Designing a minibinder for an Hpt domain from Oxynema

An acidic protein surface interrupted by hydrophobic side chains poses two problems: a binder must cover the greasy patch, and it must accommodate carboxylates that are otherwise well satisfied by water. The chosen site on an Hpt domain-containing protein from Oxynema was such a surface. All structures here were modelled, so every effect on binding is a prediction rather than a measurement.

Target sequence: MFDFERLEEISGGDLEFQREILEAFLEDSRETLVRVRQSWQSQDAGAIADGAHQIKGSSSNVGASSIQKIALELESQAKQGNLTDTLACIEGLEEQLDGVSLFIRERLSA

Starting minibinder, 78 residues: SFAEKVEKIIEAATSENYSKVFVEVIKALGKRPKFRSYAEKIAKAEEIIADDNDDDDDLVYQLKFVFKLILRIVRRNQ

Here is the predicted structure of the unmutated complex.
Amino acid sequence: MFDFERLEEISGGDLEFQREILEAFLEDSRETLVRVRQSWQSQDAGAIADGAHQIKGSSSNVGASSIQKIALELESQAKQGNLTDTLACIEGLEEQLDGVSLFIRERLSA
Amino acid sequence: SFAEKVEKIIEAATSENYSKVFVEVIKALGKRPKFRSYAEKIAKAEEIIADDNDDDDDLVYQLKFVFKLILRIVRRNQ
């Protein structure tokens, strides 16, 4: 789910700060993914790719390596105009973001 | 309130002045003892993120994320 070395690096080893980082990431990624799903419904491949790029970048920054991997695939498929597989990527991202929420509650409960 | 002050500063941000707004917000946080440690940690995190990215197009996304982080911290500790 996470590259913990990266997460430790950006949080400076402060678990309360790490929690805030992950909460901000979750909020930002969920907002973006709502727009991506709307763009999928309108078949706007460019907008899908833009949203995927945003999630890919923010997941890389916080070390959310599972989400980064799916976002990269989503961006690649949208750039190729292959919208058949992008819905599965969107659903996978939704599931992984739910996993981040659970991780925060179970490990970082403060 | 301080949270409202920070919100107003961030609301003025545009793609042309995100870096200037970030510096202003960090300075405002650093003036308050309660937020000085967070100001240092946020500035360090942004530096790490910026060092790993060499594409100016990503700067807007990076700072939007950092602004969300700042607002969450300020609101939680207000």
């Amino acid at each position: 789910m996470f590259d913990f070395e990266r997460l430790e690096e950006i949080s400076g080893g402060d678990l309360e700060f790490q929690r805030e980082i992950l909460e901000a990431f979750l909020e930002d990624s969920r907002e973006t993914l709502v727009r991506v799903r709307q763009s999928w419904q309108s078949q706007d491949a460019g907008a899908i790719a833009d949203g995927a790029h945003q999630i890919k970048g923010s997941s890389s920054n916080v070390g959310a390596s599972s989400i980064q991997k799916i976002a990269l695939e989503l961006e690649s498929q949208a750039k190729q105009g292959n919208l058949t597989d992008t819905l599965a990527c969107i659903e996978g991202l939704e599931e992984q973001l739910d996993g981040v929420s659970l991780f925060i509650r179970e490990r970082l409960s403060a | 309130s301080f949270a409202e002050k920070v919100e107003k500063i961030i609301e003025a941000a545009t793609s042309e002045n995100y870096s200037k707004v970030f510096v202003e917000v960090i300075k405002a946080l650093g003036k308050r003892p309660k937020f000085r440690s967070y100001a240092e940690k946020i500035a360090k995190a942004e530096e790490i993120i910026a060092d790993d990215n060499d594409d100016d197009d990503d700067l807007v996304y990076q700072l939007k994320f950092v602004f969300k982080l700042i607002l969450r911290i300020v609101r939680r500790n207000q």

The binder lay with helices 3 and 4 across the target's Phe17, Ile21, Ala24 and Phe25, a patch bordered by acids including Asp14, Glu20, Asp28 and Glu31. Each design added mutations to the best binder so far, called the parent, and was compared with it. Mutations always refer to the binder.

1. With Ala45Met and Asp57Arg, the binder was predicted to bind more tightly. On helix 3, Ala45 had touched target Phe17, while the longer methionine reached target Ile10 and Ile21. On helix 4, Asp57 had lacked a steady partner; arginine formed a salt bridge with target Asp50 and hydrogen-bonded to His53, also resting against it. Either mutation could have helped, and both entered the parent.

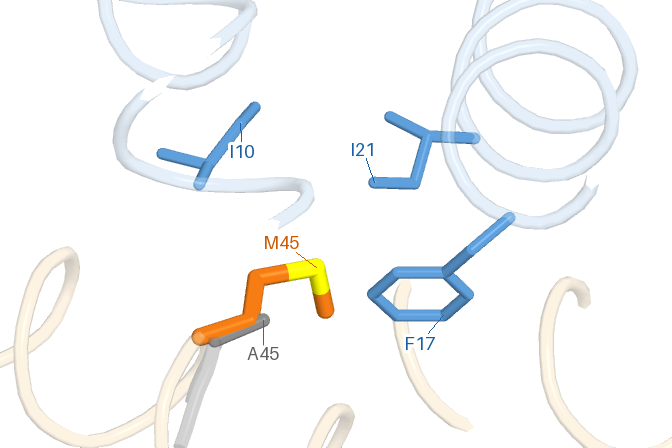
Ala45Met beside target Ile10, Phe17 and Ile21, with the old side chain gray, the new one orange and target residues blue. These views use one predicted model apiece and draw its polar contacts as dashes; a bond that most other predictions lack is treated as absent in the text.

2. When Ile48Phe, Lys68Tyr and Arg76Trp were introduced, predicted binding declined sharply. Ile48 had lain against target Glu9 and Ile10, Lys68 had paired with target Asp28 and Glu31, and Arg76 with Glu20. No reliable complex emerged, so bulk and lost charge could only be suspected.

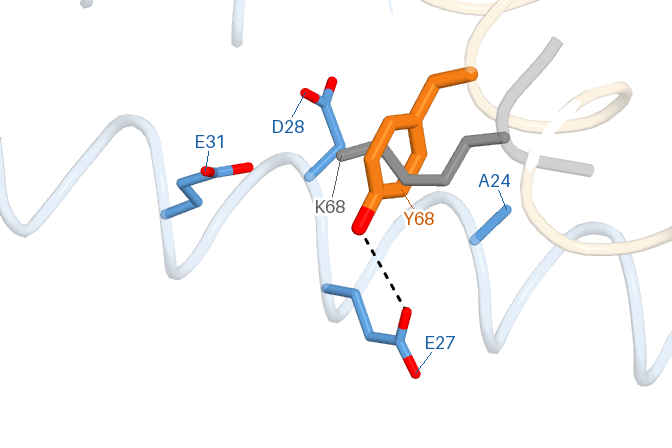
Lys68Tyr with target Ala24, Glu27, Asp28 and Glu31.

3. All told, the Ile48Ser, Leu69Arg and Arg72Pro variant was expected to bind far more weakly. Its placement was too uncertain to read new contacts. Leu69 had covered target Phe17, Glu20, Ile21 and Ala24, a largely nonpolar setting for a charge. Proline removed Arg72's salt bridges to target Glu20 and Glu27 and may have distorted helix 4.

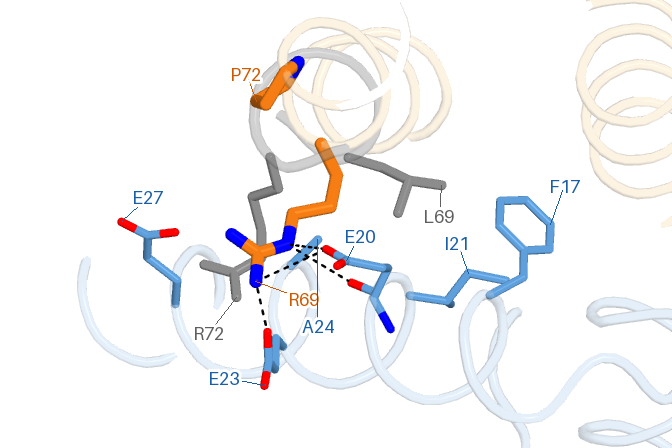
Leu69Arg and Arg72Pro with target Phe17, Glu20, Ile21, Glu23, Ala24 and Glu27.

4. The computed outcome of Asp58Asn, Tyr61Trp and Arg72Glu was a loss of binding. Asn58 preserved the hydrogen bond to target His53, while Trp61 kept target Gln54 but left His53. Glu72 replaced salt bridges with a negative charge near target Glu23 and Glu27. Repulsion plausibly contributed, although binder Arg76 newly paired with Glu23.

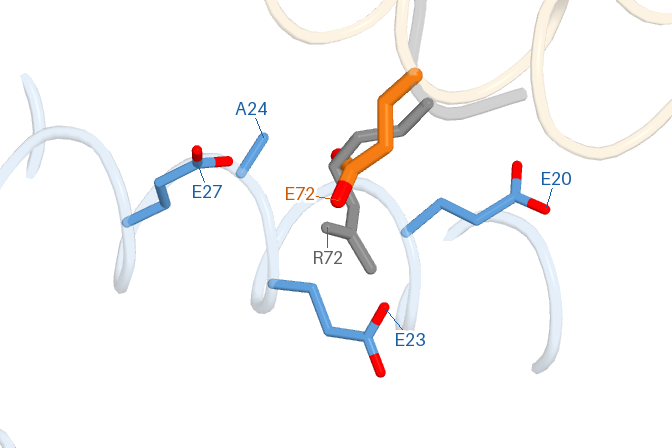
Arg72Glu with target Glu20, Glu23, Ala24 and Glu27.

5. The binder with Tyr38Met and Phe65Met was a comparable predicted hit to the parent. Met38, on helix 3, still touched target Phe17. Met65, on helix 4, retained target Ala24 and Phe25 and added Asp28 and Val62. Flexible hydrophobes apparently could stand in for both rings, though binder Lys41 and Arg72 each lost a contact.

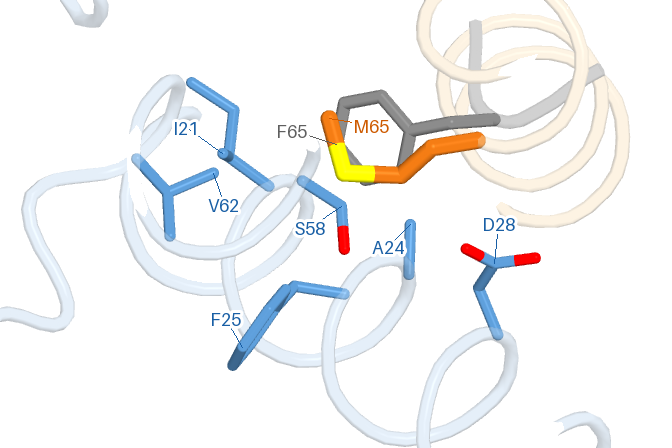
Phe65Met with target Ile21, Ala24, Phe25, Asp28, Ser58 and Val62.

6. Carrying Met45Ala, Lys68Gln and Leu69Asn, the modelled complex appeared far less stable. Ala45 no longer reached target Ile21, Gln68 touched target Asp28 without lysine's salt bridges, and polar Asn69 let go of target Phe17 and Ile21. Hydrophobic cover and charge pairing diminished together, so their costs could not be separated.

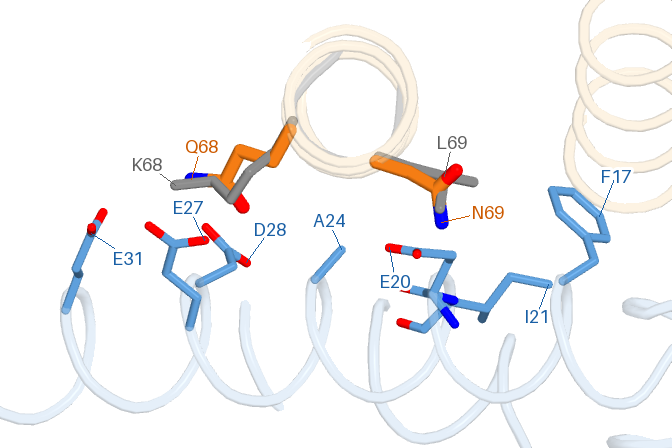
Leu69Asn and Lys68Gln with target Phe17, Glu20, Ile21, Ala24, Glu27, Asp28 and Glu31.

7. With Lys41Arg, Arg72Ser and Arg76Tyr, the binder was predicted to bind much less tightly. Lys41 had paired with Asp14 in a target loop, and both arginines with target Glu20. Removing two positive charges from this acidic edge may have mattered, but the model found no trustworthy arrangement to inspect.

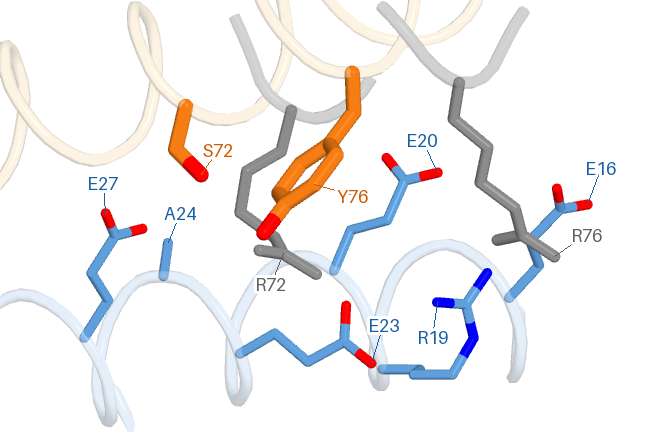
Arg72Ser and Arg76Tyr with target Glu16, Arg19, Glu20, Glu23, Ala24 and Glu27.

8. When Met45His and Tyr61Leu were introduced, computed binding fell steeply. Leu61 preserved tyrosine's contacts with target His53 and Gln54. His45, however, found no lasting partner where methionine had met target Ile10 and Ile21, suggesting that a polar ring suited this hydrophobic spot poorly.

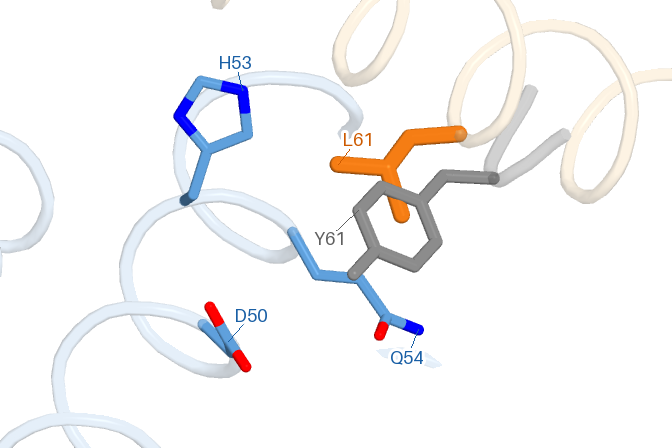
Tyr61Leu with target Asp50, His53 and Gln54.

9. Overall, the Ile48Leu and Phe65Leu variant was predicted to bind much as the parent did. Leu48 kept target Glu9 but lost Ile10, and Leu65 still covered target Ala24 and Phe25. Binder Lys68 lost its salt bridge to target Asp28. Position 65 again seemed not to require a ring.

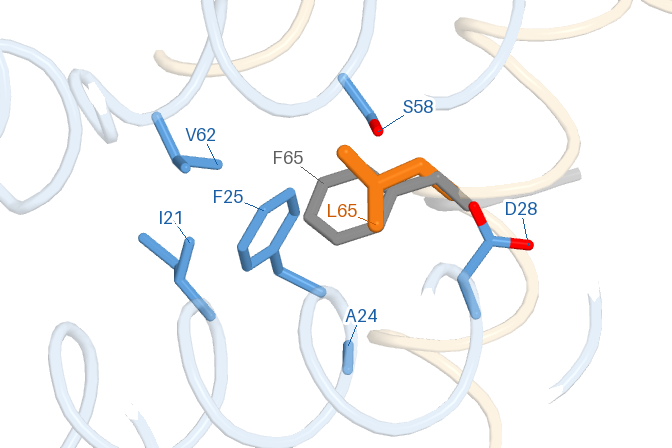
Phe65Leu with target Ile21, Ala24, Phe25, Asp28, Ser58 and Val62.

10. The outcome of Ile42Val and Arg76His was no real change in predicted binding. The smaller Val42 still reached target Phe17. His76 exchanged a salt bridge to target Glu20 for a hydrogen bond and no longer held a positive charge near target Arg19, changes that may have offset each other.

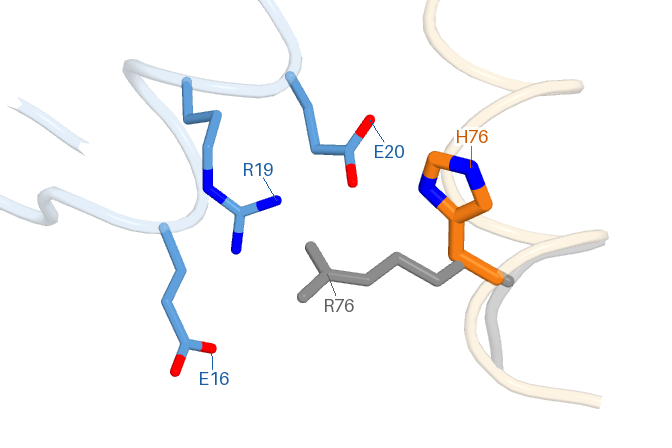
Arg76His with target Glu16, Arg19 and Glu20.

11. The binder with Leu63Met and Lys68Arg was a stronger predicted hit. Neither residue at position 63 steadily touched the target. Arg68 kept lysine's salt bridges to target Asp28 and Glu31, added Glu27 and lay against Ala24. Its broad guanidinium group probably suited the clustered carboxylates, although an indirect effect of Met63 remained possible. Both mutations were carried forward.

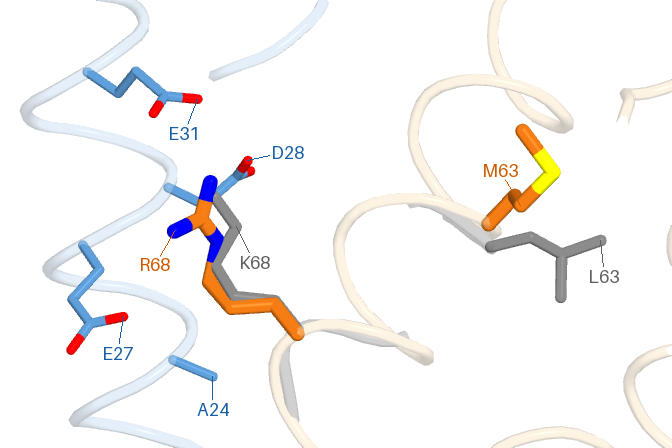
Lys68Arg and Leu63Met, with target Ala24, Glu27, Asp28 and Glu31.

12. Carrying Leu69Ile and Arg76Ala, the modelled complex appeared as stable as the parent. Ile69 held target Ile21 and Ala24 but released Phe17 and Glu20, while binder Phe65 gained target Val62. Ala76 made no steady contact, implying that its predecessor's salt bridge to target Glu20 was dispensable here.

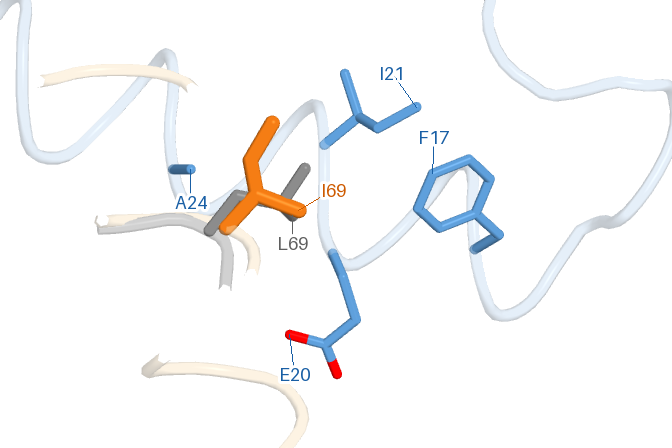
Leu69Ile with target Phe17, Glu20, Ile21 and Ala24.

13. With Phe65Asn and Arg68Tyr, the binder was expected to bind less tightly. It shifted on the target: Asn65 left Ala24 and Phe25 and merely grazed Gln54, Gly57, Ser58 and Asn61, while Tyr68 replaced none of arginine's salt bridges. Binder Ile42 and Met45 also slipped off target Phe17, as though helix 4 had been holding helix 3 in register.

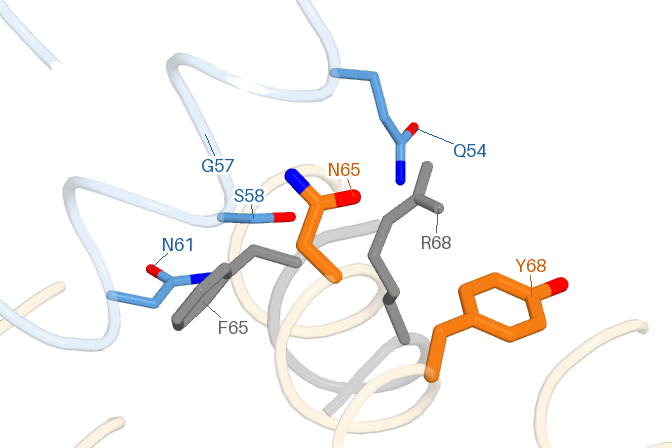
Phe65Asn and Arg68Tyr with target Gln54, Gly57, Ser58 and Asn61, the old binder superimposed on the new pose.

14. When Tyr38Trp, Asp56Pro and Arg72Asn were introduced, predicted binding improved. The larger Trp38 extended from target Phe17 onto Glu16 and Glu20. Position 56, near the start of helix 4 where proline is often tolerated, remained without steady target contacts. Asn72 traded arginine's salt bridges for a hydrogen bond to target Glu27, and binder Arg76 settled against Glu20. Broader packing may have compensated, but no mutation was isolated. All three entered the parent.

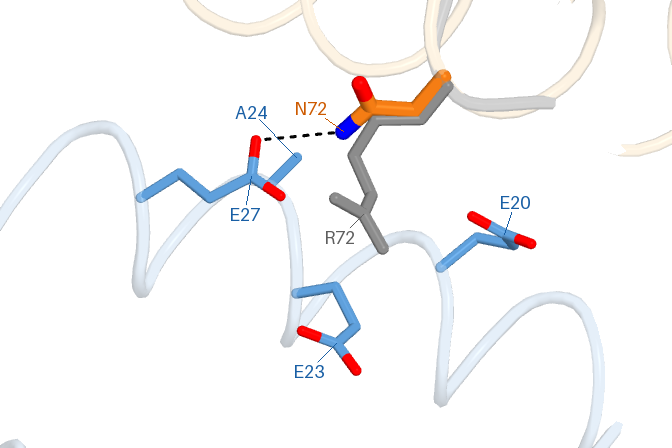
Arg72Asn with target Glu20, Glu23, Ala24 and Glu27.

15. Taken together, Phe65His and Asn77Met gave a variant predicted to bind more weakly. Position 77 had no steady target contact before or after. His65 still touched target Ala24 and Phe25 and hydrogen-bonded to the backbone of Ile21 and Phe25, but lost Val62. Those bonds perhaps failed to repay the cost of burying a polar ring. Binder Arg57 also lost its salt bridge to target Asp50.

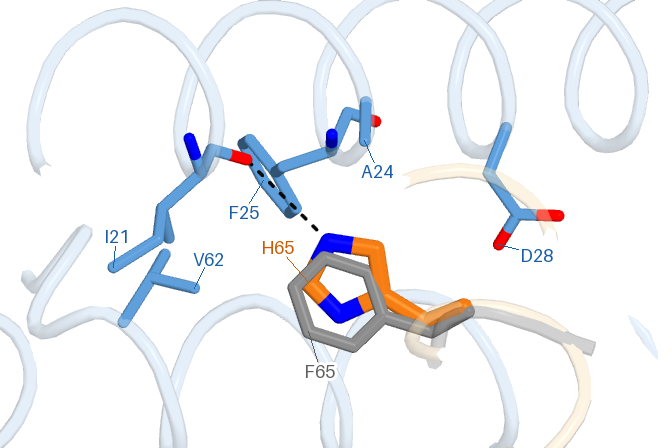
Phe65His with target Ile21, Ala24, Phe25, Asp28 and Val62.

16. The computed outcome of Ile49Leu and Leu59Arg was essentially unchanged binding. Leu49, on helix 3, rested against target Asn61 as isoleucine had. Arg59, like the leucine before it, had no steady target partner, suggesting that extra positive charge alone offered little.

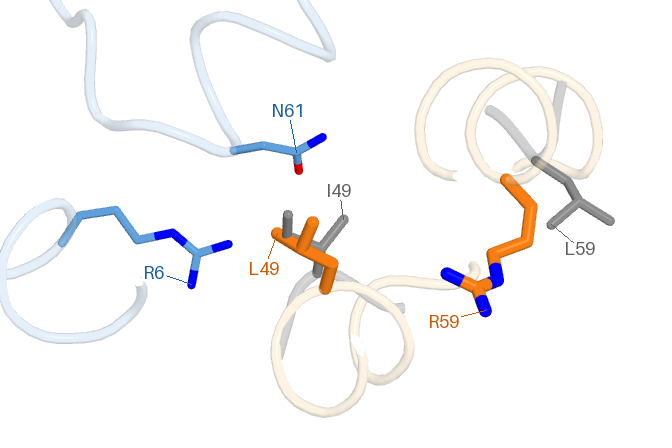
Ile49Leu and Leu59Arg, with target Arg6 and Asn61.

17. The binder with Ile49Leu, Asp52Glu and Tyr61Leu was a comparable predicted hit. Leu49 again met target Asn61, and Glu52 kept the salt bridge to target Arg6 while approaching the like-charged Glu9. Leu61 retained target Gln54 but lost His53. Its tolerance here pointed to Met45His as the likelier cause of design 8's decline.

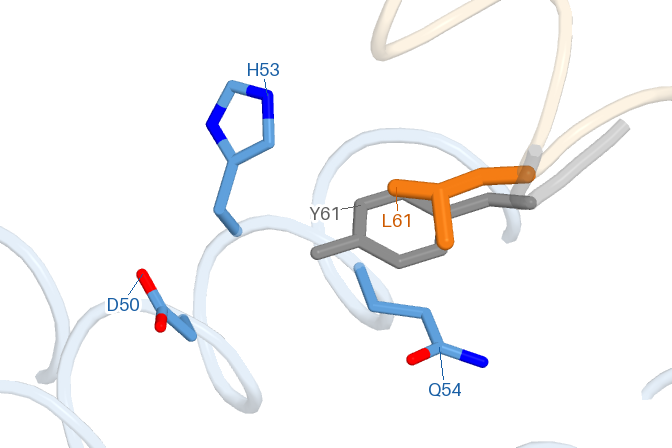
Tyr61Leu with target Asp50, His53 and Gln54.

18. Carrying Ile49Ser and Ile73Lys, the modelled complex appeared less stable. Ser49 only brushed target Arg6, Ile10 and Asn61. Lys73 gained a salt bridge to target Glu20 but gave up isoleucine's packing against it and Phe17. Binder Trp38 lost its packing on target Glu16 and Glu20, hydrogen-bonding to the latter instead. The new polar bonds apparently could not replace the lost packing.

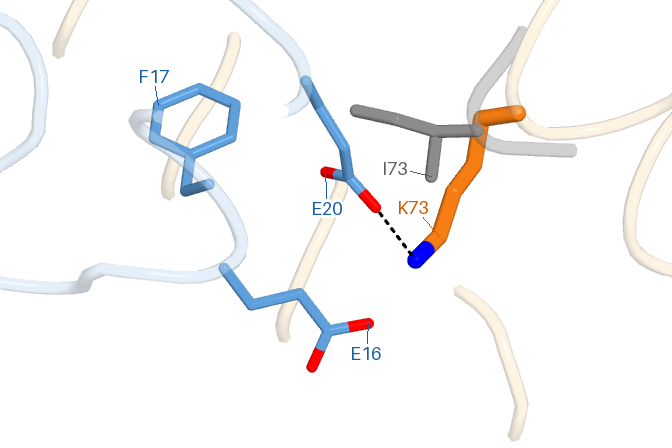
Ile73Lys with target Glu16, Phe17 and Glu20.

Design 14 was the best overall, with a confidently modelled interface and far stronger predicted binding than the start. It carried Tyr38Trp, Ala45Met, Asp56Pro, Asp57Arg, Leu63Met, Lys68Arg and Arg72Asn.

Final sequence: SFAEKVEKIIEAATSENYSKVFVEVIKALGKRPKFRSWAEKIAKMEEIIADDNDDPRDLVYQMKFVFRLILNIVRRNQ

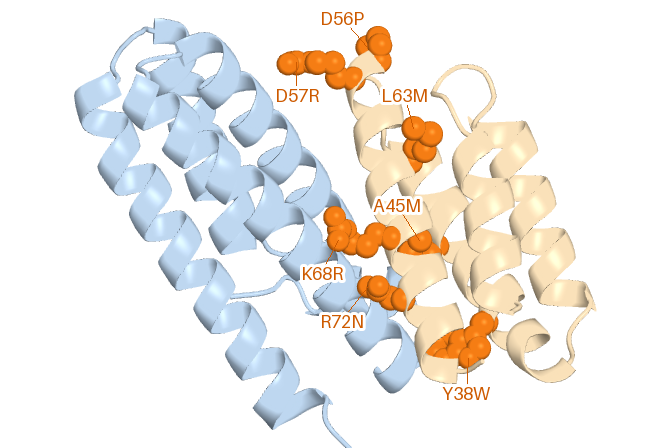
The final complex, with the target pale blue, the binder pale orange and side chains differing from the start as orange spheres.

The predictions favored a continuous hydrophobic cover over target Ile10, Phe17, Ile21, Ala24 and Phe25. Binder Trp38, Ile42, Met45, Phe65, Leu69 and Ile73 supplied it, with Ile48 and Ile49 alongside. Nonpolar character seemed to matter more than exact shape: methionine or leucine served at 65, isoleucine at 69 and valine at 42.

Around that cover, they favored charges with specific partners: binder Arg68 among target Glu27, Asp28 and Glu31, and Arg57 beside target Asp50. Binder Lys41 with target Asp14, and Asp52 with target Arg6, completed the rim, while binder Asp55, Asp58 and Tyr61 met target His53. Position 72 accepted neutral asparagine, and 61 and 76 tolerated smaller residues.

The choices to avoid, though always tested alongside other mutations, were polar residues at binder positions 45, 49, 65, 69 and 73, loss of the positive charge at 68, and an acid or proline at 72.